Design review of an antibody Fv against a Nonomuraea acyl carrier protein

The target is an acyl carrier protein from Nonomuraea, with this sequence: MREASASVRIELESLLGHEIASPSPDVRLFEDLALDSTSLLELLMNLEDNVGIEVDPDEISAEVFATIGSLTDYVEKCLARKTA

The starting Fv, with heavy chain (HC) and light chain (LC) each numbered sequentially, is: VH: QVQLPESGPRLVKPSETLSLTCSVSGESISNELAGWTWIRQHPGKGLEWIGNIQSSGTTYYSPSLKTRLTISIDTSKNQFYLRLNSATAADTAVYYCARGYAPRKWIPLIGGGLDVWGQGTTVTVSS VL: DIVMTQSPLSLPVTPGEPASISCRSSQSHLEDMPFNLVDWYLQKPGQSPQLLIYLTNRRYSGVPDRFSGSGSGTYFTLKISRVEAEDVGVYYCMQMVGYIGTFGQGTKVEIK

In silico complex, binder last:
Amino acid sequence: MREASASVRIELESLLGHEIASPSPDVRLFEDLALDSTSLLELLMNLEDNVGIEVDPDEISAEVFATIGSLTDYVEKCLARKTA
Amino acid sequence: QVQLPESGPRLVKPSETLSLTCSVSGESISNELAGWTWIRQHPGKGLEWIGNIQSSGTTYYSPSLKTRLTISIDTSKNQFYLRLNSATAADTAVYYCARGYAPRKWIPLIGGGLDVWGQGTTVTVSS
Amino acid sequence: DIVMTQSPLSLPVTPGEPASISCRSSQSHLEDMPFNLVDWYLQKPGQSPQLLIYLTNRRYSGVPDRFSGSGSGTYFTLKISRVEAEDVGVYYCMQMVGYIGTFGQGTKVEIK
């Protein structure tokens, strides 16, 4: 959880070009951070490249990308798949 | 470079099956970052997406053609195929095969990226 | 079912001037999927279609930088900053929803 939360925050702030003032799990990606489809695409590719997760196409859904919390949960799930 | 020549009969009688082959060269059809697509273009009209097959064999079909349509893949021959049953004059068109390629295997789900196209083959359905 | 509506359907242009083509999706994908993205293709006379823009705003390799794509939600735009004679042909937008594609009806660009 701590590693995934830090990684998501780092990649979100890099994409936005500024720090997130109140980064709670309830912060909404589209409504509060003003992300759109192209920026979300870049975020996912950066998470794969920089954090090393592997996105499963069957897991892509609007619920996964609703909030910082739901995205962090997904990243944690992906990281758990990599542990031997 | 990647090439996608289409081949098959150019004249098909009504009620018979329209069958085409796309031969992939310059790349393995088993590339997980690629999807394999059929498109057609009726005389004087725009492009119509027909269907897609992944290297896994998973297929996706246009709802309007789904009941008559089969797309298949043969990785050993580096080919994929179109079969359209019960052909009618409305199936007369230029048929294209195309490759969709993306930097991630999950991207073709959300975007086509049809970057290599065949030259097209004209199929006429007529008595 | 998704319908992609292009405007205009016919676009006479003068070389050196800008051009703009729009594409509207009948549905937003945000209800099921977090992505609403389109491709743009050009079919020059007598040729197979060629990819210009994918994932809404990414230029395909070798495509001149006078072409740009933008949009979000259900509305997308292709812009040509300075039209050239070689840009004539029919332009198509295309959207994928769960591996099912839909083309717009096309916009014919020709020199007036």

Every structure and every change in binding described here is a computer prediction, not a measurement.

Step 1 makes the edit HC L109W in CDR-H3, and it underperforms the starting design, our first reference, in silico. HC Leu109 rests against target Pro57, whereas the tryptophan lies on target Ile60. Meanwhile HC Trp106 loses Ile60 and LC Pro34 loses target Ala62. The larger ring seems to compete with its neighbors for surface they already cover. The edit is dropped.

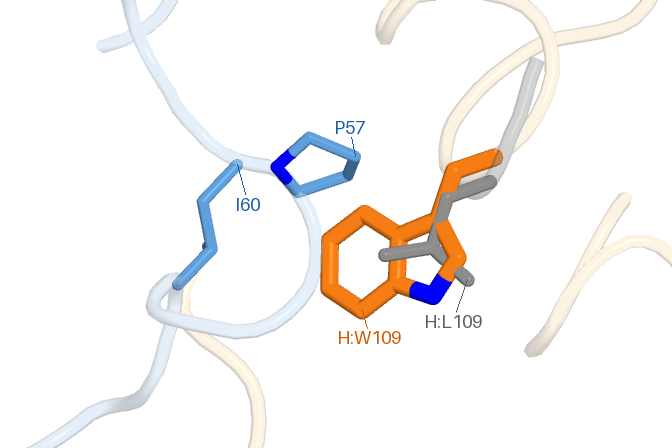
HC L109W beside target Pro57 and Ile60, with the old side chain in gray, the new one in orange and target residues in blue. In every panel, a dashed line is a polar contact in that particular model; only those that persist from model to model count as bonds in the text.

Step 2, LC T56S/N57S in CDR-L2, underperforms in silico. LC Thr56 sits against target Thr38, but serine, lacking the methyl group, only grazes it. Position 57 is marginal to Thr38 with either side chain. The backbone hydrogen bond between LC Pro34 and target Ser37 also disappears. The lost methyl is a plausible cause, though neither edit is tested alone, and both are discarded.

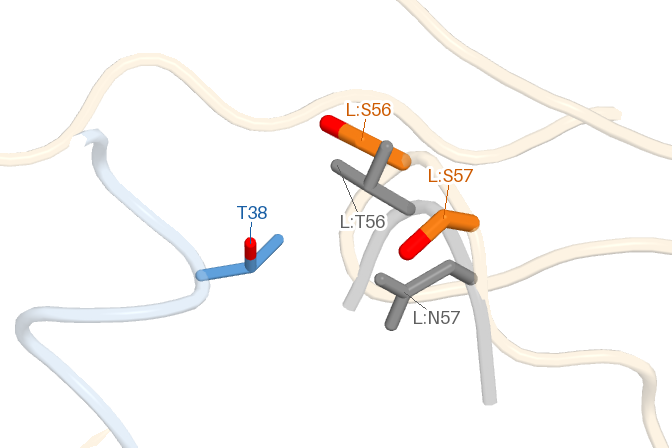
LC T56S/N57S near target Thr38.

Step 3 combines HC W106L with LC R58L and underperforms the reference in silico. HC Trp106, in CDR-H3, spans target Leu41, Leu44, Met45, Glu48, Val55, Pro57 and Ile60, and hydrogen-bonds to Glu48. Leucine reaches only Pro57 and has no side-chain donor. In CDR-L2, LC Leu58 gives up the arginine's faint contact with target Leu41 and Met45. HC Ile110 replaces HC Ile107 on Leu41, and the LC Pro34 hydrogen bond goes. Losing the broad indole is the likeliest cost, but the pairing leaves that unproven. Neither edit is kept.

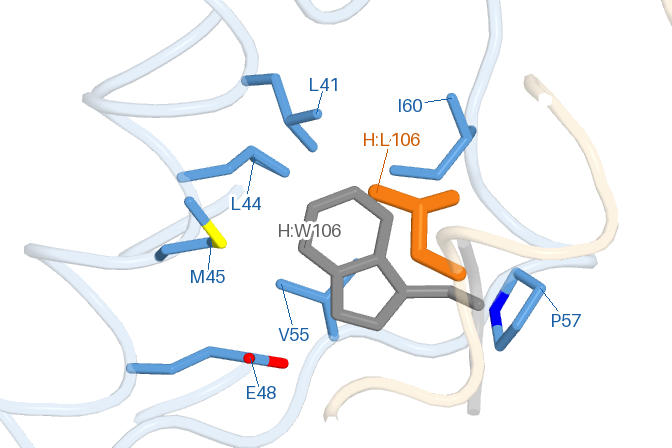
HC W106L among target Leu41, Leu44, Met45, Glu48, Val55, Pro57 and Ile60.

With HC K105R in CDR-H3, step 4 performs on a par with the reference in silico. Lysine and arginine both form a salt bridge with target Glu54, as suits two long, positive side chains. The LC Pro34 hydrogen bond to target Ser37 vanishes here without an evident penalty, so its loss is a weak explanation for the earlier results. The reference keeps its lysine.

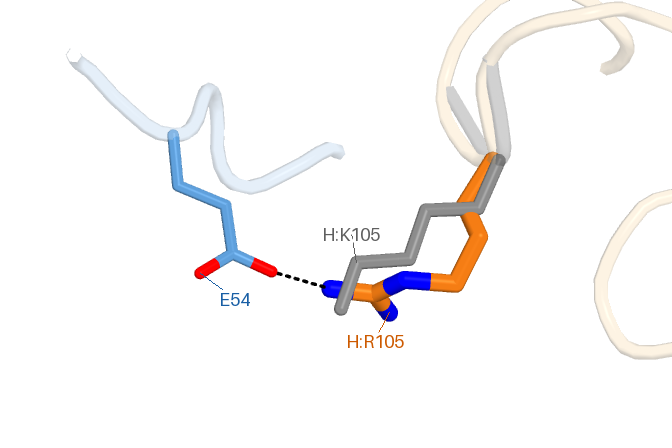
HC K105R next to target Glu54.

Step 5 tries LC F35Q in CDR-L1, which underperforms in silico. LC Phe35 nestles against target Ser37, Leu40, Leu41 and Ile60, a largely hydrophobic patch, while glutamine finds no stable contact. LC Pro34 also loses Ile60 and its hydrogen bond, and HC Leu109 leaves target Pro57. A flexible amide is probably a poor substitute for a flat nonpolar ring here, and phenylalanine stays.

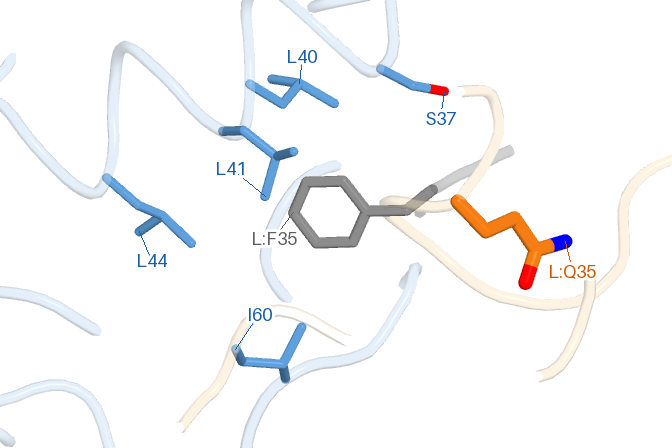
LC F35Q with target Ser37, Leu40, Leu41, Leu44 and Ile60.

In step 6, LC F35N also underperforms in silico. The shorter amide holds none of the phenylalanine's contacts, and the binder shifts on the target. LC Pro34 gains target Leu41 but loses its hydrogen bond, while HC Ile107 comes off Leu41 and HC Leu109 off target Pro57. This suggests that the ring helps seat both chains. The edit is set aside.

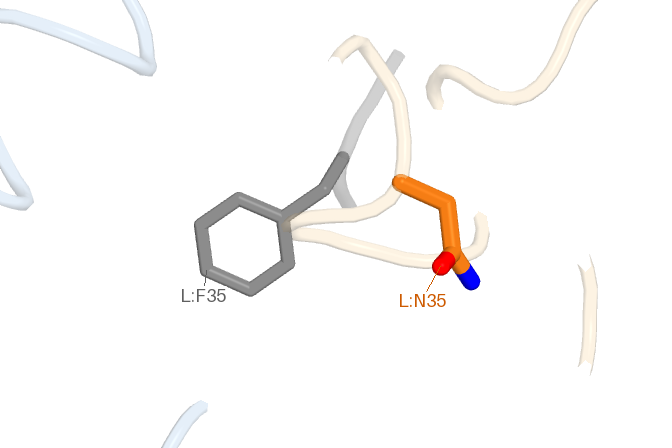
LC F35N, with the old binder superimposed on the new pose and no target residue near enough to draw.

Step 7 is LC F35Y, and the variant underperforms the reference in silico. Tyrosine retains the ring yet merely brushes target Ile60. Its neighbors rearrange: HC Pro103 meets target Met45, LC Met33 meets target Phe30, and LC Pro34 gains target Leu41 while losing target Ser61 and its hydrogen bond. HC Leu109 again leaves target Pro57. Aromaticity alone appears insufficient, perhaps because the hydroxyl is awkward to bury among leucines. The reference is unchanged.

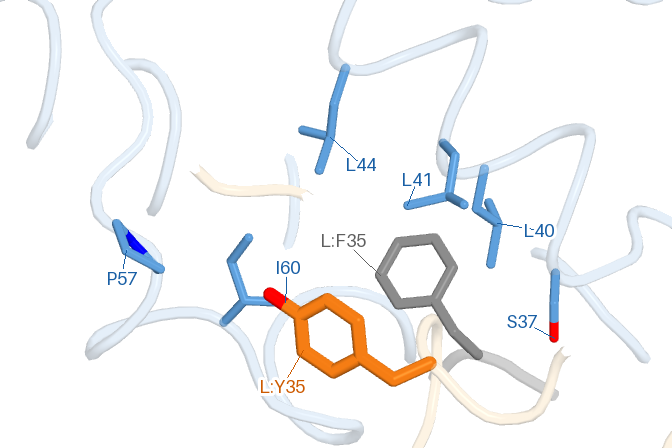
LC F35Y with target Ser37, Leu40, Leu41, Leu44, Pro57 and Ile60.

LC L37G, the CDR-L1 edit of step 8, underperforms in silico. LC Leu37 covers target Ser37 and Thr38, and glycine has no side chain to do so. LC Pro34 also loses target Leu40 and Ala62, and HC Leu109 loses target Pro57. Glycine may both uncover the helix and loosen the loop that presents the proline. Leucine is retained.

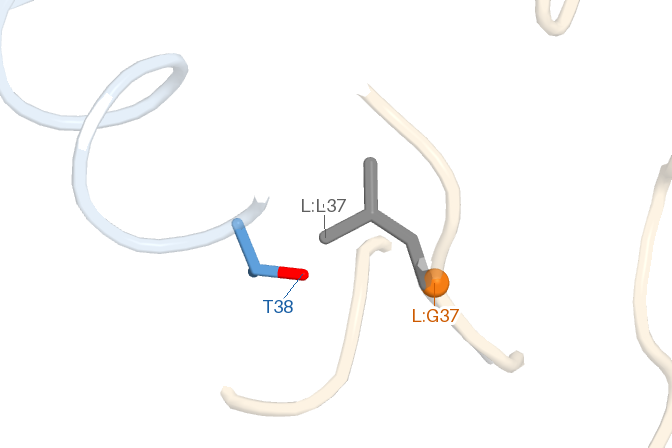
LC L37G near target Thr38, with the old binder superimposed on the new pose.

Step 9 introduces HC G35L in CDR-H1, and it outperforms the reference in silico. Neither glycine nor leucine makes a lasting contact with the target. Elsewhere, HC Leu109 gains target Ile60 and the LC Pro34 hydrogen bond is lost. The leucine might support CDR-H3 from within the antibody, but the contacts do not establish a mechanism. This design becomes the reference.

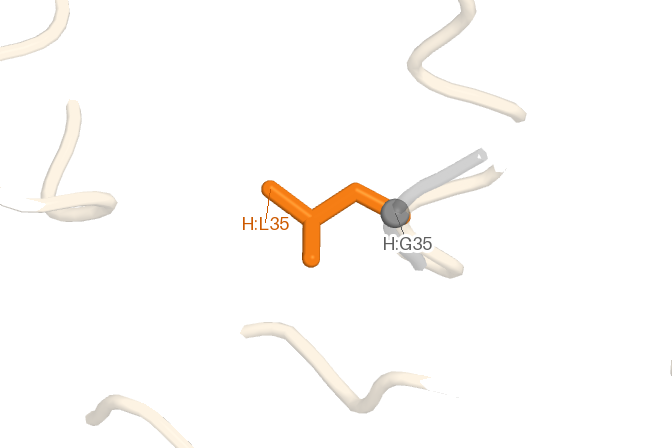
HC G35L, with no target residue near enough to draw.

Step 10 pairs HC I107D with LC D32I and underperforms the new reference by a wide margin in silico. HC Ile107, in CDR-H3, lies against target Leu41; aspartate does not, and HC Ile110 takes up that contact. In CDR-L1, LC Asp32 shares a backbone-to-backbone hydrogen bond with target Ala62, whereas isoleucine only skims target Ser61 and Ala62. A carboxylate is ill suited to a leucine surface, and a branched side chain may alter the light-chain loop. Either could be responsible, and both edits are dropped.

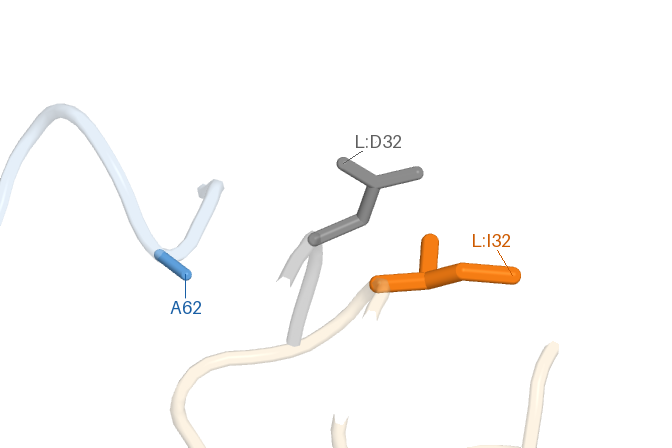
LC D32I beside target Ala62.

Step 11, HC W106P/LC F35R, heavily underperforms in silico. No reliable binding arrangement emerges, so new contacts cannot be assigned. The edits remove the aromatic rings that together cover the target's hydrophobic face from Leu40 to Ile60. Proline constrains the backbone and offers little surface, while arginine brings charge to a nonpolar patch. Their separate effects are unknown, and neither goes forward.

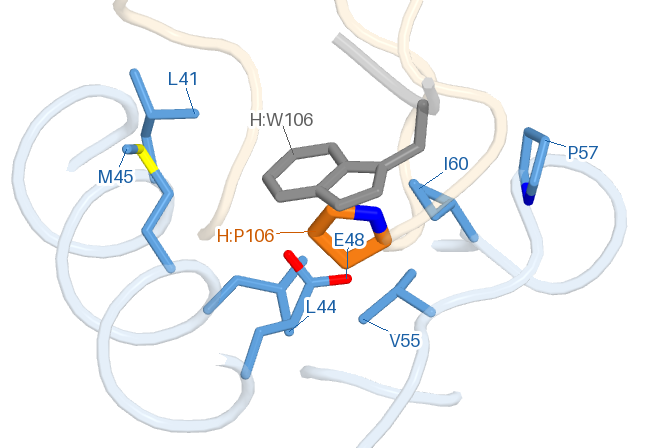
HC W106P superimposed on the reference pose, with target Leu41, Leu44, Met45, Glu48, Val55, Pro57 and Ile60.

For step 12, HC A102S in CDR-H3 matches the reference in silico, more or less. Neither residue engages the target, so the added hydroxyl seems to have little to gain or disturb. Alanine remains.

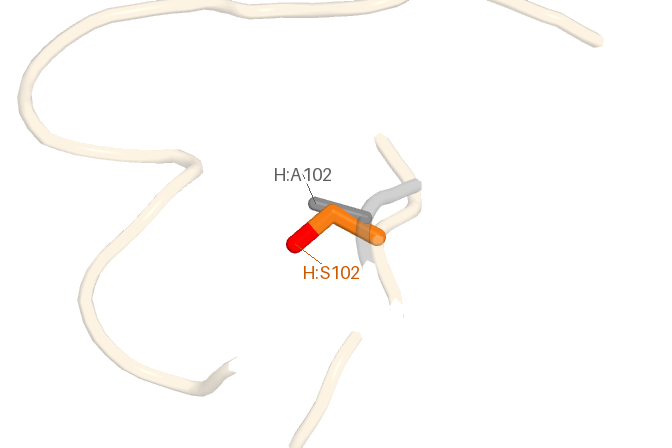
HC A102S, with no target residue within drawing range.

Step 13 makes HC W106H/LC P34N, which underperforms severely in silico. Again the complex is too uncertain for its contacts to be read. Histidine is smaller and more polar than the tryptophan it replaces. In CDR-L1, asparagine replaces a rigid proline that fits against target Leu40, Ile60, Ser61, Ala62 and Phe65. Weakening both hydrophobic anchors could explain the result, although the blame cannot be divided. The pair is discarded.

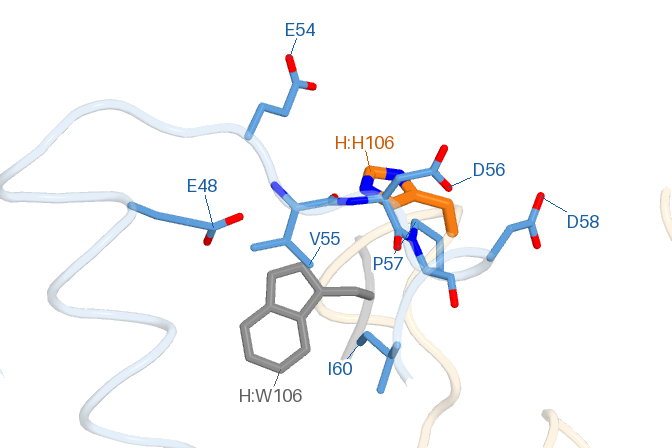
HC W106H superimposed on the reference pose, with target Glu48, Glu54, Val55, Asp56, Pro57, Asp58 and Ile60.

HC T58S in CDR-H2 is step 14, and it comes out about level with the reference in silico. This position has no persistent target contact before or after, consistent with its methyl group mattering little. The edit is not adopted.

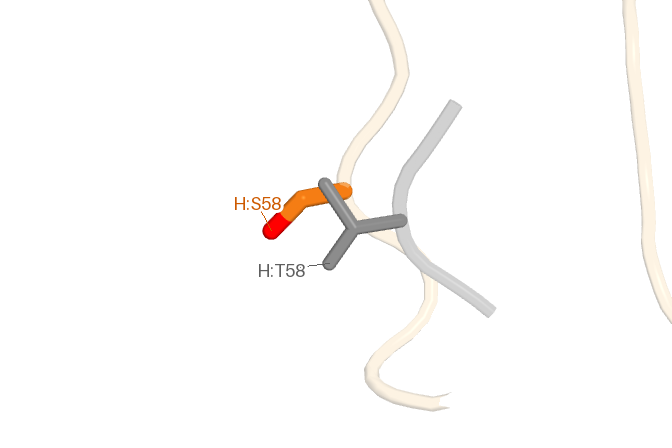
HC T58S, with no target residue close enough to show.

In step 15, HC L33N/P103E outperforms the reference in silico. Neither position, in CDR-H1 and CDR-H3 respectively, holds a stable target contact before or after. However, HC Arg104 regains a hydrogen bond to the backbone of target Met45 that the starting design had, and LC Arg58 now rests against Met45. Replacing the adjacent proline may let the arginine settle better, but neither edit can be credited alone. Both join HC G35L in the reference.

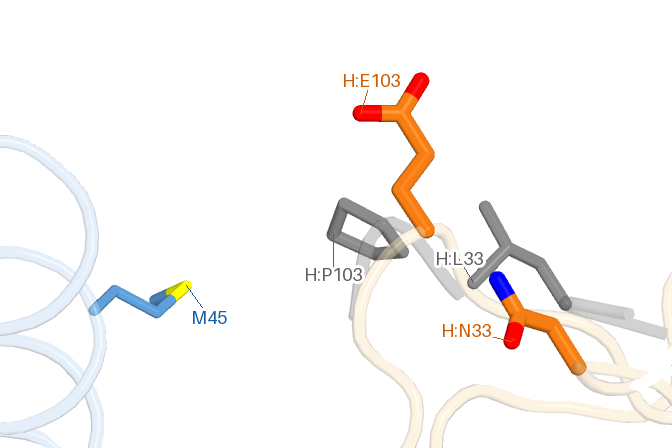
HC L33N/P103E, shown with target Met45.

Step 16 applies HC R104W in CDR-H3 and greatly underperforms in silico. HC Arg104 lies along target Met45, hydrogen-bonds to its backbone and forms salt bridges with target Glu48 and Asp49. Tryptophan touches the same residues but makes none of those polar bonds, and a new contact between LC Phe35 and target Ser37 does not compensate. This acidic spot appears to need a positive partner more than a large surface. Arginine stays.

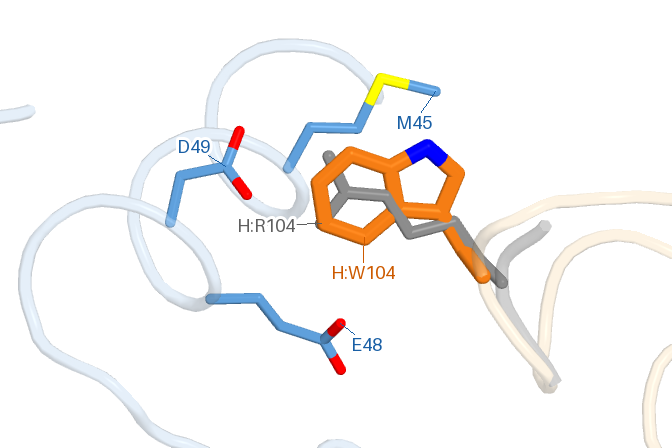
HC R104W against target Met45, Glu48 and Asp49.

Step 17, LC F35W/L37D, strongly underperforms the reference in silico. Tryptophan keeps target Leu40 and Ile60, loses Leu41, and adds Ser37, Leu44 and Phe65. Aspartate exchanges the leucine's packing on target Ser37 for a hydrogen bond. HC Leu109 regains target Pro57, but HC Arg104 loses its bond to target Met45, LC Asn36 its backbone bond to Ser37, and LC Thr56 its contact with target Thr38. The bulkier ring, the new charge or both may unsettle the surrounding fit. Both edits are dropped.

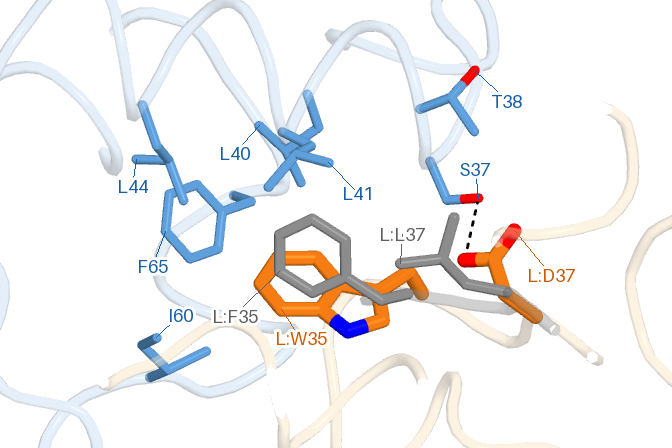
LC F35W/L37D with target Ser37, Thr38, Leu40, Leu41, Leu44, Ile60 and Phe65.

With LC D32S, step 18 underperforms in silico. Serine preserves the backbone hydrogen bond to target Ala62, and LC Phe35 even gains target Ser37, so the contacts do not account for the result. Aspartate may help shape its own loop, which would also fit step 10. The edit is not kept.

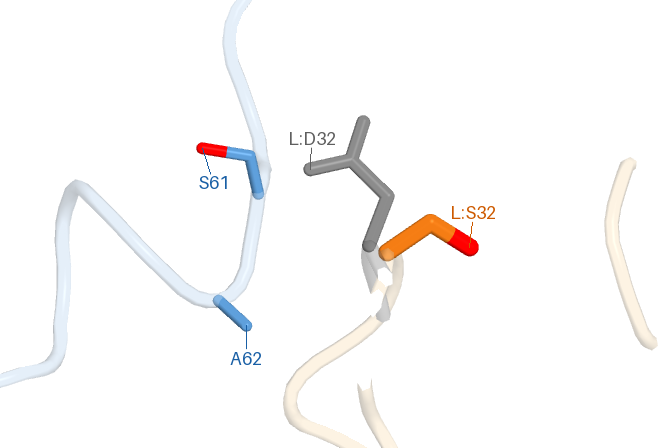
LC D32S near target Ser61 and Ala62.

The best design overall is the one from step 15, carrying HC L33N/G35L/P103E. It outperforms the starting design in silico, and its predicted interface is of moderate confidence. Its sequence is: VH: QVQLPESGPRLVKPSETLSLTCSVSGESISNENALWTWIRQHPGKGLEWIGNIQSSGTTYYSPSLKTRLTISIDTSKNQFYLRLNSATAADTAVYYCARGYAERKWIPLIGGGLDVWGQGTTVTVSS VL: DIVMTQSPLSLPVTPGEPASISCRSSQSHLEDMPFNLVDWYLQKPGQSPQLLIYLTNRRYSGVPDRFSGSGSGTYFTLKISRVEAEDVGVYYCMQMVGYIGTFGQGTKVEIK

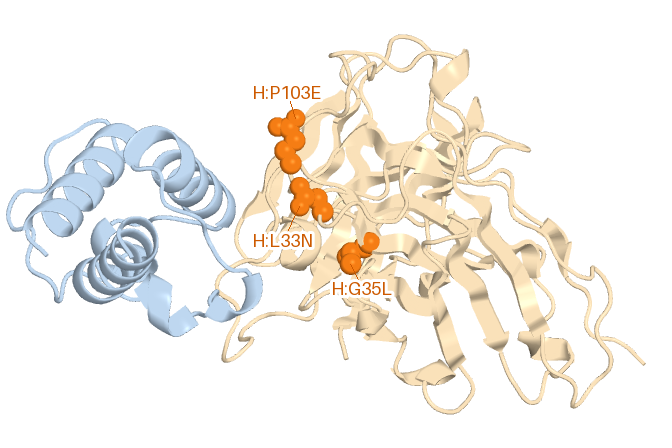
The whole final complex, with the target in pale blue, the binder in pale orange and side chains that differ from the start as orange spheres.

The predictions favor a binder that covers this target's hydrophobic face and answers its acidic edge with positive charge. HC Trp106 supplies a broad ring across target Leu41, Leu44, Met45, Val55, Pro57 and Ile60, plus a donor for Glu48, though it was only replaced alongside other edits. LC Phe35 suits target Leu40, Leu41 and Ile60 better than an amide or tyrosine. LC Pro34 adds a compact, rigid contact toward target Ala62 and Phe65, and HC Arg104 provides the charge for target Glu48 and Asp49.

Around that core, the predictions favor leucine at HC 109 and LC 37, aspartate at LC 32 and, less certainly, threonine at LC 56, while HC 105 accepts lysine or arginine. They argue against polar or charged groups on the hydrophobic face, shrinking the aromatic anchors, and trading charge or fit for bulk. The only predicted gains come from heavy-chain loop positions that make no steady target contact, which makes such supporting positions the most promising place to look further.